Engineer: The target is a ryanodine receptor Ryr domain-containing protein from Hyphomonadaceae.

Target sequence: MDDAKLTAIARTVHEAMRGWVKAHDGTATPAWANAPKWMKDSSRESVLFAINNPDAPHSAQHDQWMEQKKRDGWTFGKTKDADKKTHPMLIPYDELPEFEQRKDAIVKALALSLSKPL

Starting nanobody, numbered sequentially: QVQLQESGGGLVQAGDSLRLSCAASGRIFSDYIMGWFRQAPGKEREFVAASGRSTEYADSVKGRFTISRNNAKNTVYLQMNSLKPEDTAVYYCVAVYISKSGHPFYGFDDAYWGQGTQVTVSS

Folding the sequences together gives this model.
């Protein structure tokens, strides 16, 4: 898959997620056109992960995030606190609110569908 | 408890300069990309500048704005020169976590946002 196609899929995923989050609680995030490179790269990496791991469970990105946080010294806590390195989402995927679980499923569904030839 | 505190906004004339400050906790300052976004009336929030592994600027501010850091005060600055009426916006400090492997996490739940400081540039 060429770089331009990957970027187009990542833009679509970014915008779908932006709309999803805004519909849920009104949170406004930058549109793709107004996003910095690191934000665009994060979406590109999420799409690549899904394409490269089509058989992985929906929990796979959350599990990876938890492993990286734990390696950086983070533990569970009721509040997100960078000084204490606690985060309320350092819990198993199946204990996350459904809204959070569905974000990962949406990313995967879009990435796999759009990476296939029409 | 742990917060980003912006300051330095105000009303200025076109061509003037302003310097915005954002004070952060030590762990936020050391472990996060620090940056600035802005939101003008009736527009969506847009990226301005970030200081992480490399410095990045939006095209509209390159050459006029400079992001810098004071590590002793855990403070990031946005020096805004040659201000234009189009720069009128609420400016938000942001801190976004990057893992030690250098991969930014997807989503904004690993970010802190400041309350914003108003910058108004009259013609």
């Amino acid at each position: 898959m060429d770089d331009a196609k990957l970027t187009a899929i990542a833009r679509t995923v970014h915008e779908a997620m932006r709309g999803w989050v805004k519909a849920h609680d009104g949170t406004a995030t930058p549109a793709w056109a107004n996003a910095p490179k690191w934000m665009k790269d994060s979406s590109r990496e999420s799409v690549l992960f899904a394409i490269n791991n089509p058989d992985a469970p929906h929990s796979a990105q959350h599990d990876q995030w938890m492993e990286q946080k734990k390696r950086d010294g983070w533990t569970f806590g009721k509040t997100k606190d960078a000084d204490k390195k606690t985060h309320p989402m350092l819990i198993p995927y199946d204990e996350l609110p459904e809204f959070e679980q569905r974000k990962d499923a949406i990313v995967k569904a879009l990435a796999l569908s759009l990476s296939k030839p029409l | 408890q742990v917060q980003l505190q912006e300051s330095g906004g105000g009303l200025v004339q076109a061509g003037d300069s302003l310097r915005l400050s954002c004070a952060a906790s030590g762990r936020i300052f050391s472990d996060y990309i620090m940056g600035w976004f802005r939101q003008a009336p009736g527009k969506e929030r847009e990226f301005v500048a970030a200081s992480g592994r490399s410095t990045e600027y939006a095209d509209s501010v390159k050459g006029r704005f400079t992001i810098s850091r004071n590590n002793a005060k855990n403070t990031v600055y946005l020096q805004m020169n040659s201000l234009k009426p189009e720069d009128t916006a609420v400016y938000y400090c942001v801190a976004v976590y990057i893992s030690k492997s250098g991969h930014p996490f997807y989503g904004f739940d690993d970010a802190y946002w400041g309350q914003g400081t108003q910058v108004t540039v009259s013609s």

Analyst: All structures and binding effects here are computed, not measured.

Engineer: What is your verdict on the nanobody substitutions Arg27 to His and Glu56 to Leu: help, hindrance or neither?

Analyst: A large predicted hindrance, so the starting design remains the incumbent. Its CDR1 Arg27 and CDR2 Glu56 hydrogen-bond to the target backbone at Asp83 and Lys37, respectively. Leucine's side chain cannot form such a bond, and histidine has less reach than arginine. Either could matter, but the variant cannot be placed reliably.

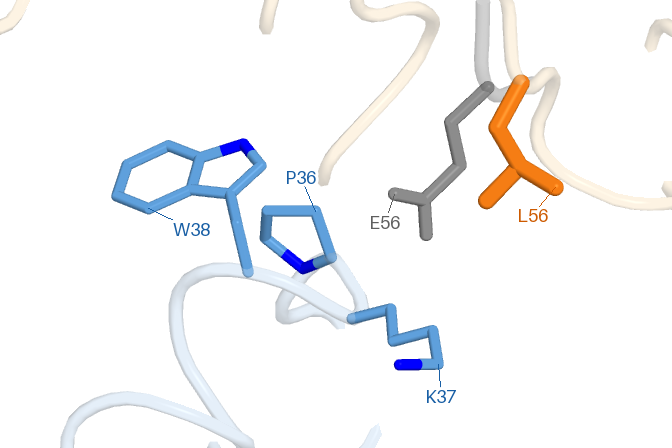
Glu56 to Leu, overlaid on the earlier pose near Pro36, Lys37 and Trp38, with the old side chain gray, the new orange and target residues blue. Here and below, any dashes link polar atoms that lie close in one sampled model; the discussion ignores those that don't recur across predictions.

Engineer: Do Ser99 to Phe and Tyr106 to Thr, in CDR3, improve binding?

Analyst: No, predicted binding stays about the same, and neither is kept. Ser99 only grazes the target's Gln68, whereas phenylalanine lies against Trp65, Gln68 and Lys69. Position 106 trades the target's Met17 for Trp65. The added contact brings no evident net benefit.

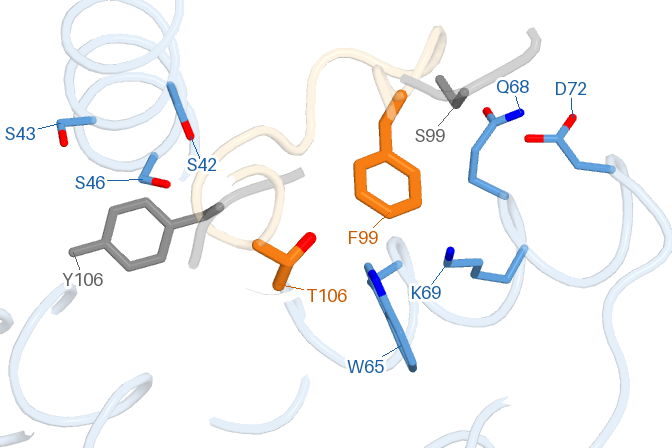
Ser99 to Phe and Tyr106 to Thr, with target Trp65, Gln68 and Lys69.

Engineer: Val96 to Arg with Tyr106 to Met: keep or toss?

Analyst: Toss; predicted binding worsens. In the incumbent, Val96 at the base of CDR3 rests on the target's Trp38, and Tyr106 on Met17. A long, charged arginine may fit poorly in valine's place, though the variant's pose is too uncertain to confirm that.

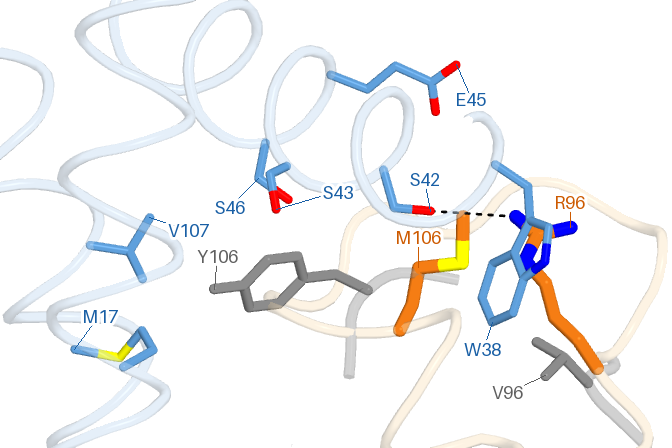
Val96 to Arg and Tyr106 to Met, with target Met17 and Trp38.

Engineer: Characterise the effect of Tyr32 to His, Ser101 to Arg, Phe105 to Leu and Gly107 to Leu.

Analyst: Favourable: predicted binding improves, making this the incumbent. All four original residues have little or no target contact. Now Leu105 meets the target's Gln61, Asp104 and Val107, Leu107 covers Trp38 and Ser42, and Arg101 reaches Gln64, while His32 in CDR1 stays marginal. Leucine packing against these helices plausibly helps, but no substitution is isolated.

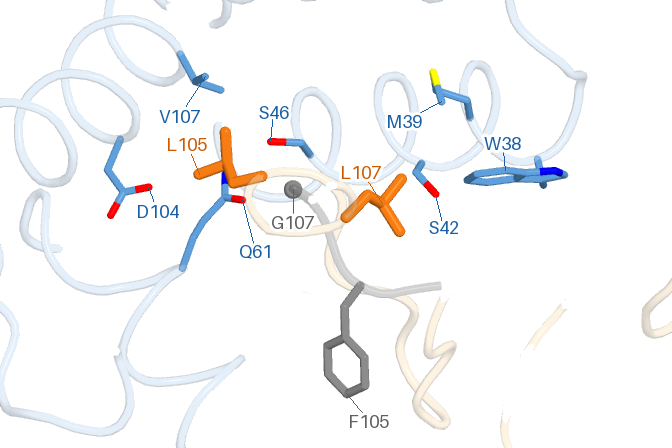
Phe105 to Leu and Gly107 to Leu, with the old binder overlaid on the new pose near target Trp38, Ser42, Gln61, Asp104 and Val107.

Engineer: Would Pro104 to Phe and Asp109 to Tyr help or hinder?

Analyst: Neither, in the prediction, so the incumbent stays. Tyr109 replaces aspartate's likely repulsion from the target's Glu100 with a hydrogen bond, but surrenders a salt bridge to Lys103. Phe104 only skims the target's Ser42 and Ser46, where proline sits snugly. Gains and losses may cancel.

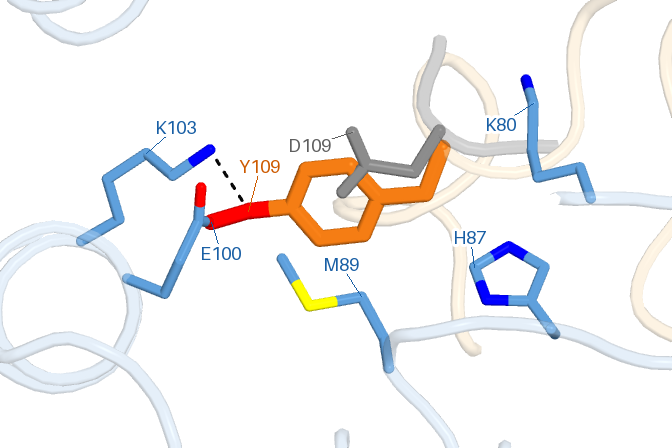
Asp109 to Tyr, with target Lys80, His87, Glu100 and Lys103.

Engineer: Is binding better with Gly102 to Ala, Pro104 to Arg and Ala111 to Thr?

Analyst: No, it is predicted to be much the same, and none carries forward. Arg104 leaves the target's serines for His62 and Trp65, gaining a hydrogen bond to His62 as the nanobody's Tyr106 loses one. Ala102 hardly reaches the target, and Thr111 merely retains alanine's backbone bond to target Lys80.

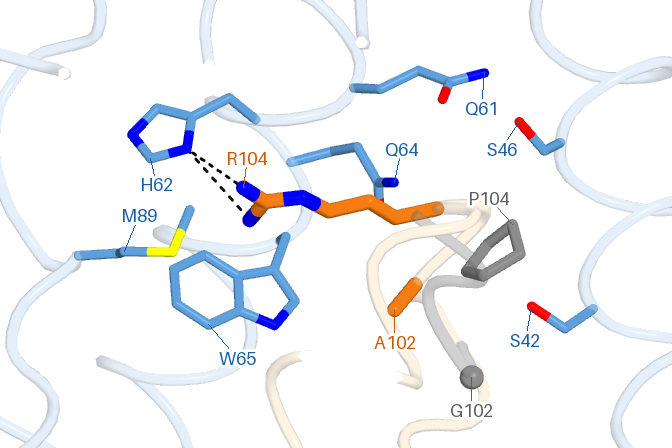
Pro104 to Arg and Gly102 to Ala, with target Ser42, Ser46, His62 and Trp65.

Engineer: Keep or toss Tyr97 to Thr with Asp110 to Tyr?

Analyst: Toss; predicted binding falls sharply, with no dependable pose. The incumbent's Tyr97 hydrogen-bonds to the target's Asp72 and leans on Lys69 and Trp74. Asp110 forms a salt bridge with that lysine and hydrogen-bonds to target Trp65 and His87. Shortening one residue and neutralising the other probably dismantles this network.

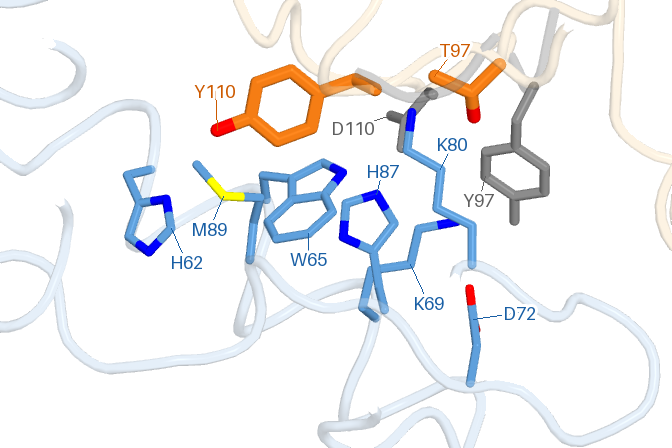
Tyr97 to Thr and Asp110 to Tyr, with target Trp65, Lys69, Asp72 and His87.

Engineer: How would you characterise Val96 to Ser, Leu107 to Val and Tyr112 to Arg?

Analyst: Unfavourable: predicted binding suffers, so all are dropped. Ser96 still touches the target's Trp38, but the shorter Val107 loses it. Tyr112, ending CDR3, lies on the target's Lys80 and Ala82, whereas arginine finds no lasting partner. Reduced hydrophobic packing is a plausible cause.

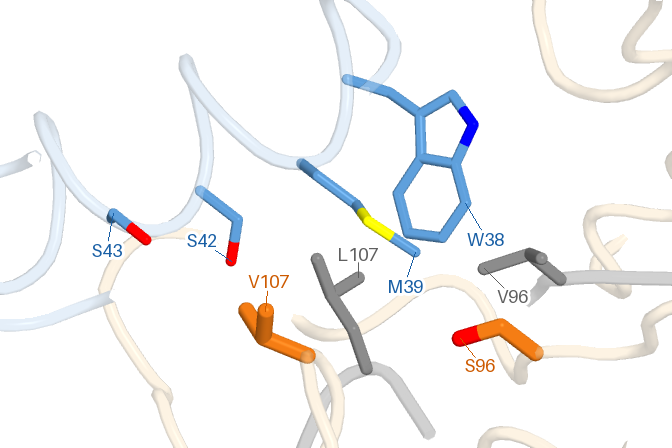
Leu107 to Val and Val96 to Ser, with target Trp38 and Ser42.

Engineer: Your verdict on Pro104 to Phe and Asp109 to Tyr, now with Ala111 to Met?

Analyst: A predicted help, giving a new incumbent. The first two together change little in step five, so Met111 makes the difference in this combination. It keeps alanine's backbone bond to the target's Lys80 and extends to Met39, a suitably hydrophobic partner. Tyr109 nestles among target Trp65, His87, Met89 and Glu100, and Phe104 makes a backbone hydrogen bond to Ser42.

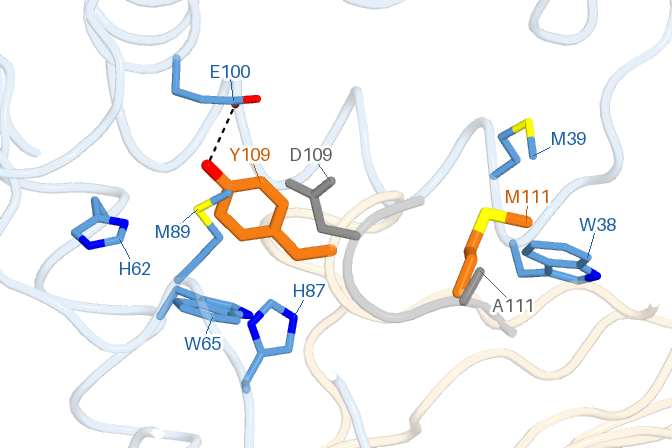
Asp109 to Tyr and Ala111 to Met, with target Met39, Trp65, His87, Met89 and Glu100.

Engineer: Do Arg101 to Trp, Gly102 to Ala, Leu107 to Tyr and Phe108 to Leu strengthen binding?

Analyst: No, predicted binding holds about level, and the incumbent stands. Trp101 removes a positive charge near the target's Arg71 and bonds to Gln68, but Leu108 largely gives up phenylalanine's hold on Thr29 and Met39. Tyr107 covers the same target residues as leucine, and Ala102 adds almost nothing.

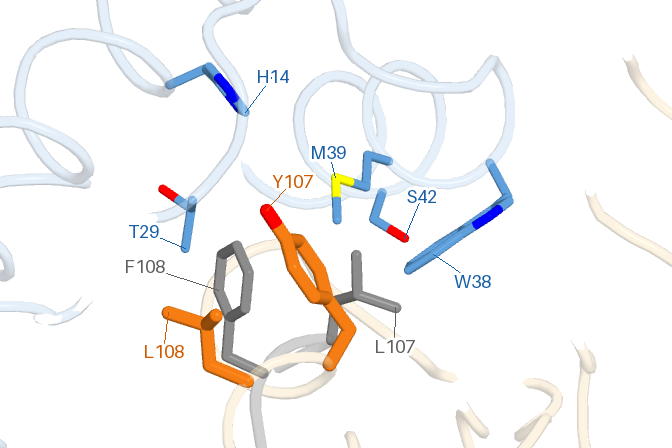
Leu107 to Tyr and Phe108 to Leu, with target Thr29, Trp38, Met39 and Ser42.

Engineer: Arg101 to Ser and Asp110 to Ser: keep or toss?

Analyst: Toss; modelled binding weakens. Ser110 loses aspartate's salt bridge to the target's Lys69 and its hydrogen bond to Trp65. That seems the likelier cause, since Arg101 has no evident favourable contact in the incumbent, and Ser101 just brushes target Gln68.

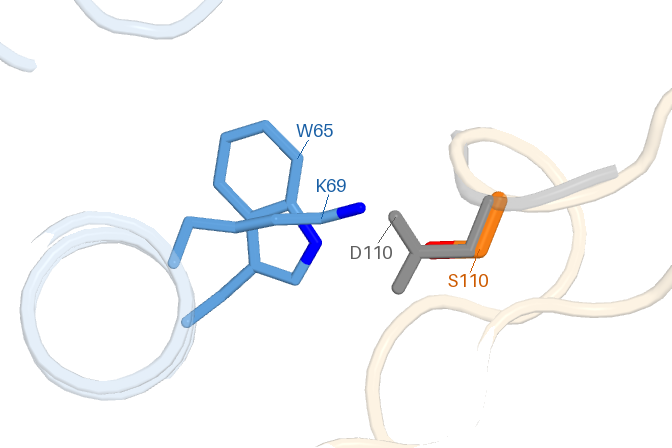
Asp110 to Ser, with target Trp65 and Lys69.

Engineer: Characterise Gly102 to Leu with Tyr106 to Lys.

Analyst: Favourable: computed binding improves, and this becomes the incumbent. Where glycine makes no contact, Leu102 reaches the target's Ser42 and Glu45, bonding to the latter through its own backbone. Lys106 preserves tyrosine's packing on target His62 and Trp65, and turns its hydrogen bond with Asp104 into a salt bridge. Added packing and complementary charge may both contribute.

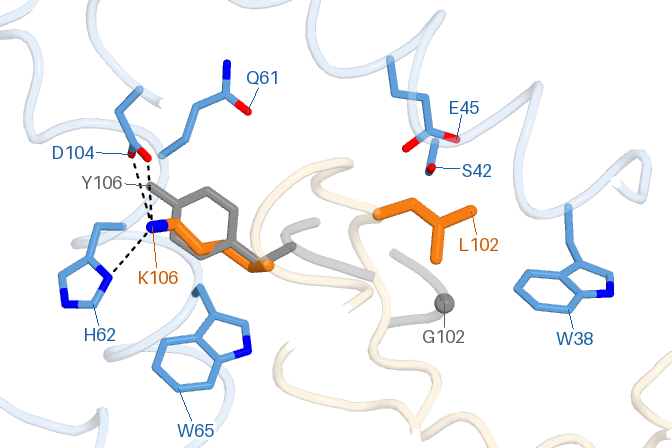
Tyr106 to Lys and Gly102 to Leu, with target Ser42, Glu45, His62, Trp65 and Asp104.

Engineer: Help, hindrance or neither: Gly26 to Arg, Leu105 to Phe, Tyr109 to Phe and Asp110 to Thr?

Analyst: A major predicted hindrance, so none is kept. With no trustworthy pose, I can only infer why. Phe109 lacks the hydroxyl for bonding to the target's Glu100, and Thr110 lacks the charge for Lys69. Extra bulk might also intrude at 105, beside target Met17 and Val107, or at 26 in CDR1, near Asp83.

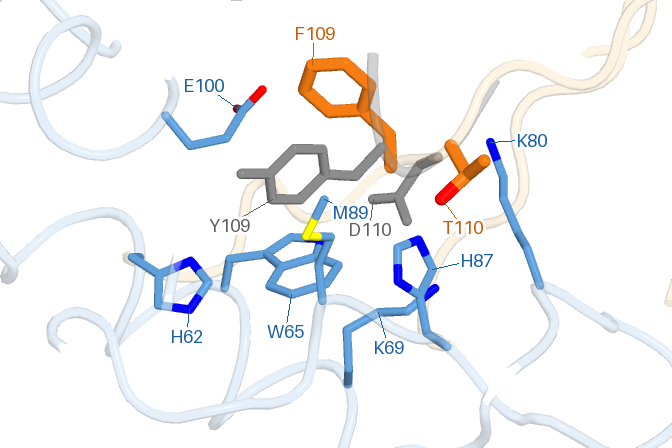
Tyr109 to Phe and Asp110 to Thr, overlaid on the earlier pose near target Trp65, Lys69 and Glu100.

Engineer: Do His103 to Phe and Phe108 to Leu make it bind better?

Analyst: Yes, predicted binding rises, and both join the incumbent. Phe103 retains histidine's contacts with the target's Gln61 and Gln64 and adds Glu45 and Phe49, an aromatic partner. Position 108 touches target Thr29 either way, and Leu102 loses its backbone bond. The contacts point toward Phe103, though it is not tested alone.

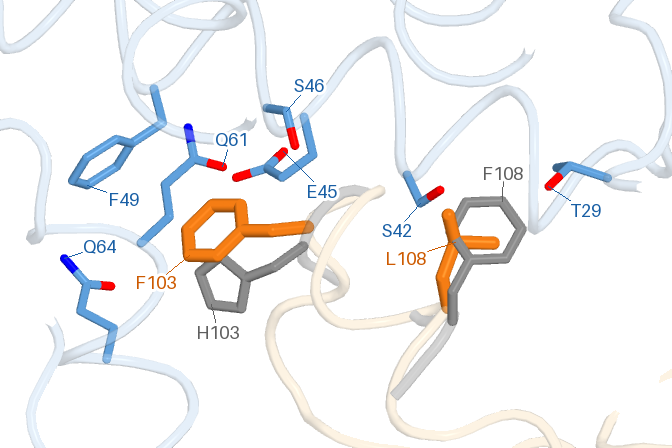
His103 to Phe and Phe108 to Leu, with target Thr29, Glu45, Phe49, Gln61 and Gln64.

Engineer: Keep or toss Tyr97 to Arg, Tyr109 to Pro and Tyr112 to Ile?

Analyst: Toss; predicted binding is far worse, and the pose is uncertain. The three tyrosines rest on the target's Trp74, His87 and Lys80, respectively. Besides removing those rings, the substitutions put a positive charge near target Lys69 and a proline, which cannot donate a backbone hydrogen bond, at 109. Any of these could be costly.

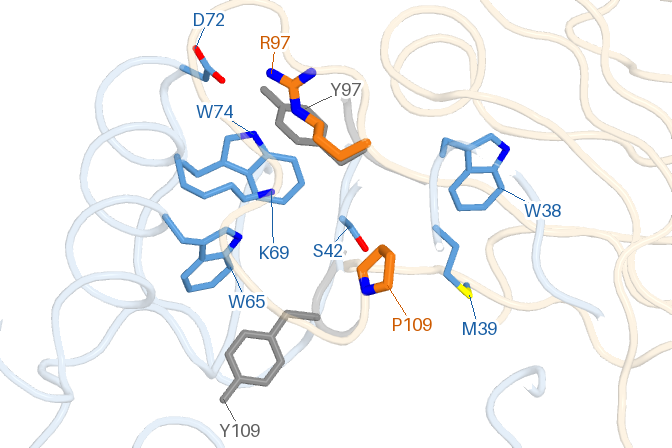
Tyr109 to Pro and Tyr97 to Arg, overlaid on the earlier pose near target Trp65, Lys69, Asp72 and Trp74.

Engineer: Which design comes out best?

Analyst: The one combining steps four, nine, twelve and fourteen, with a confidently modelled interface and far better predicted binding than the start: QVQLQESGGGLVQAGDSLRLSCAASGRIFSDHIMGWFRQAPGKEREFVAASGRSTEYADSVKGRFTISRNNAKNTVYLQMNSLKPEDTAVYYCVAVYISKRLFFLKLLYDMYWGQGTQVTVSS

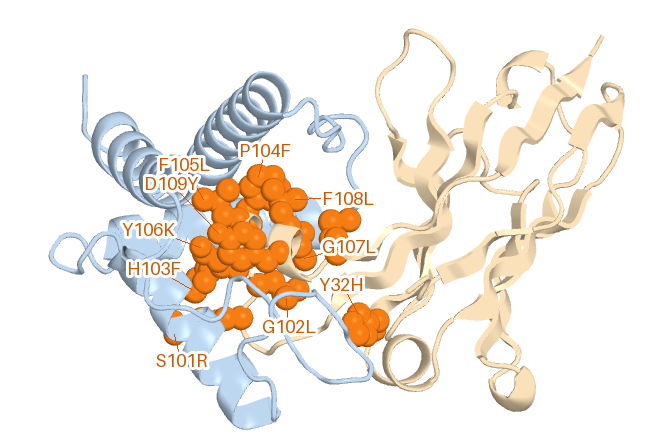
The final complex, target pale blue and nanobody pale orange, with side chains that differ from the start as orange spheres.

Engineer: What does this target want from a binder?

Analyst: The predictions favour a CDR3 that spreads hydrophobic side chains across the target's helices: Phe103 on Phe49, Phe104 and Leu105 on Met17, Val96 and Leu107 on Trp38, and Met111 on Met39. They also favour matched polar partners: the nanobody's Tyr97 with Asp72, Lys106 with Asp104, Tyr109 with Glu100, and Asp110 with Lys69. Outside CDR3, nanobody Phe37, Phe47 and Glu56 hold the target around Pro36, and Arg27 holds Asp83.

Bulk alone does not reliably help. Avoid removing Asp110's charge, making Val96 polar, or replacing Tyr97, Tyr112 or the Arg27 and Glu56 pair. Every such variant has weaker predicted binding, although each carries several substitutions, so individual blame remains an inference.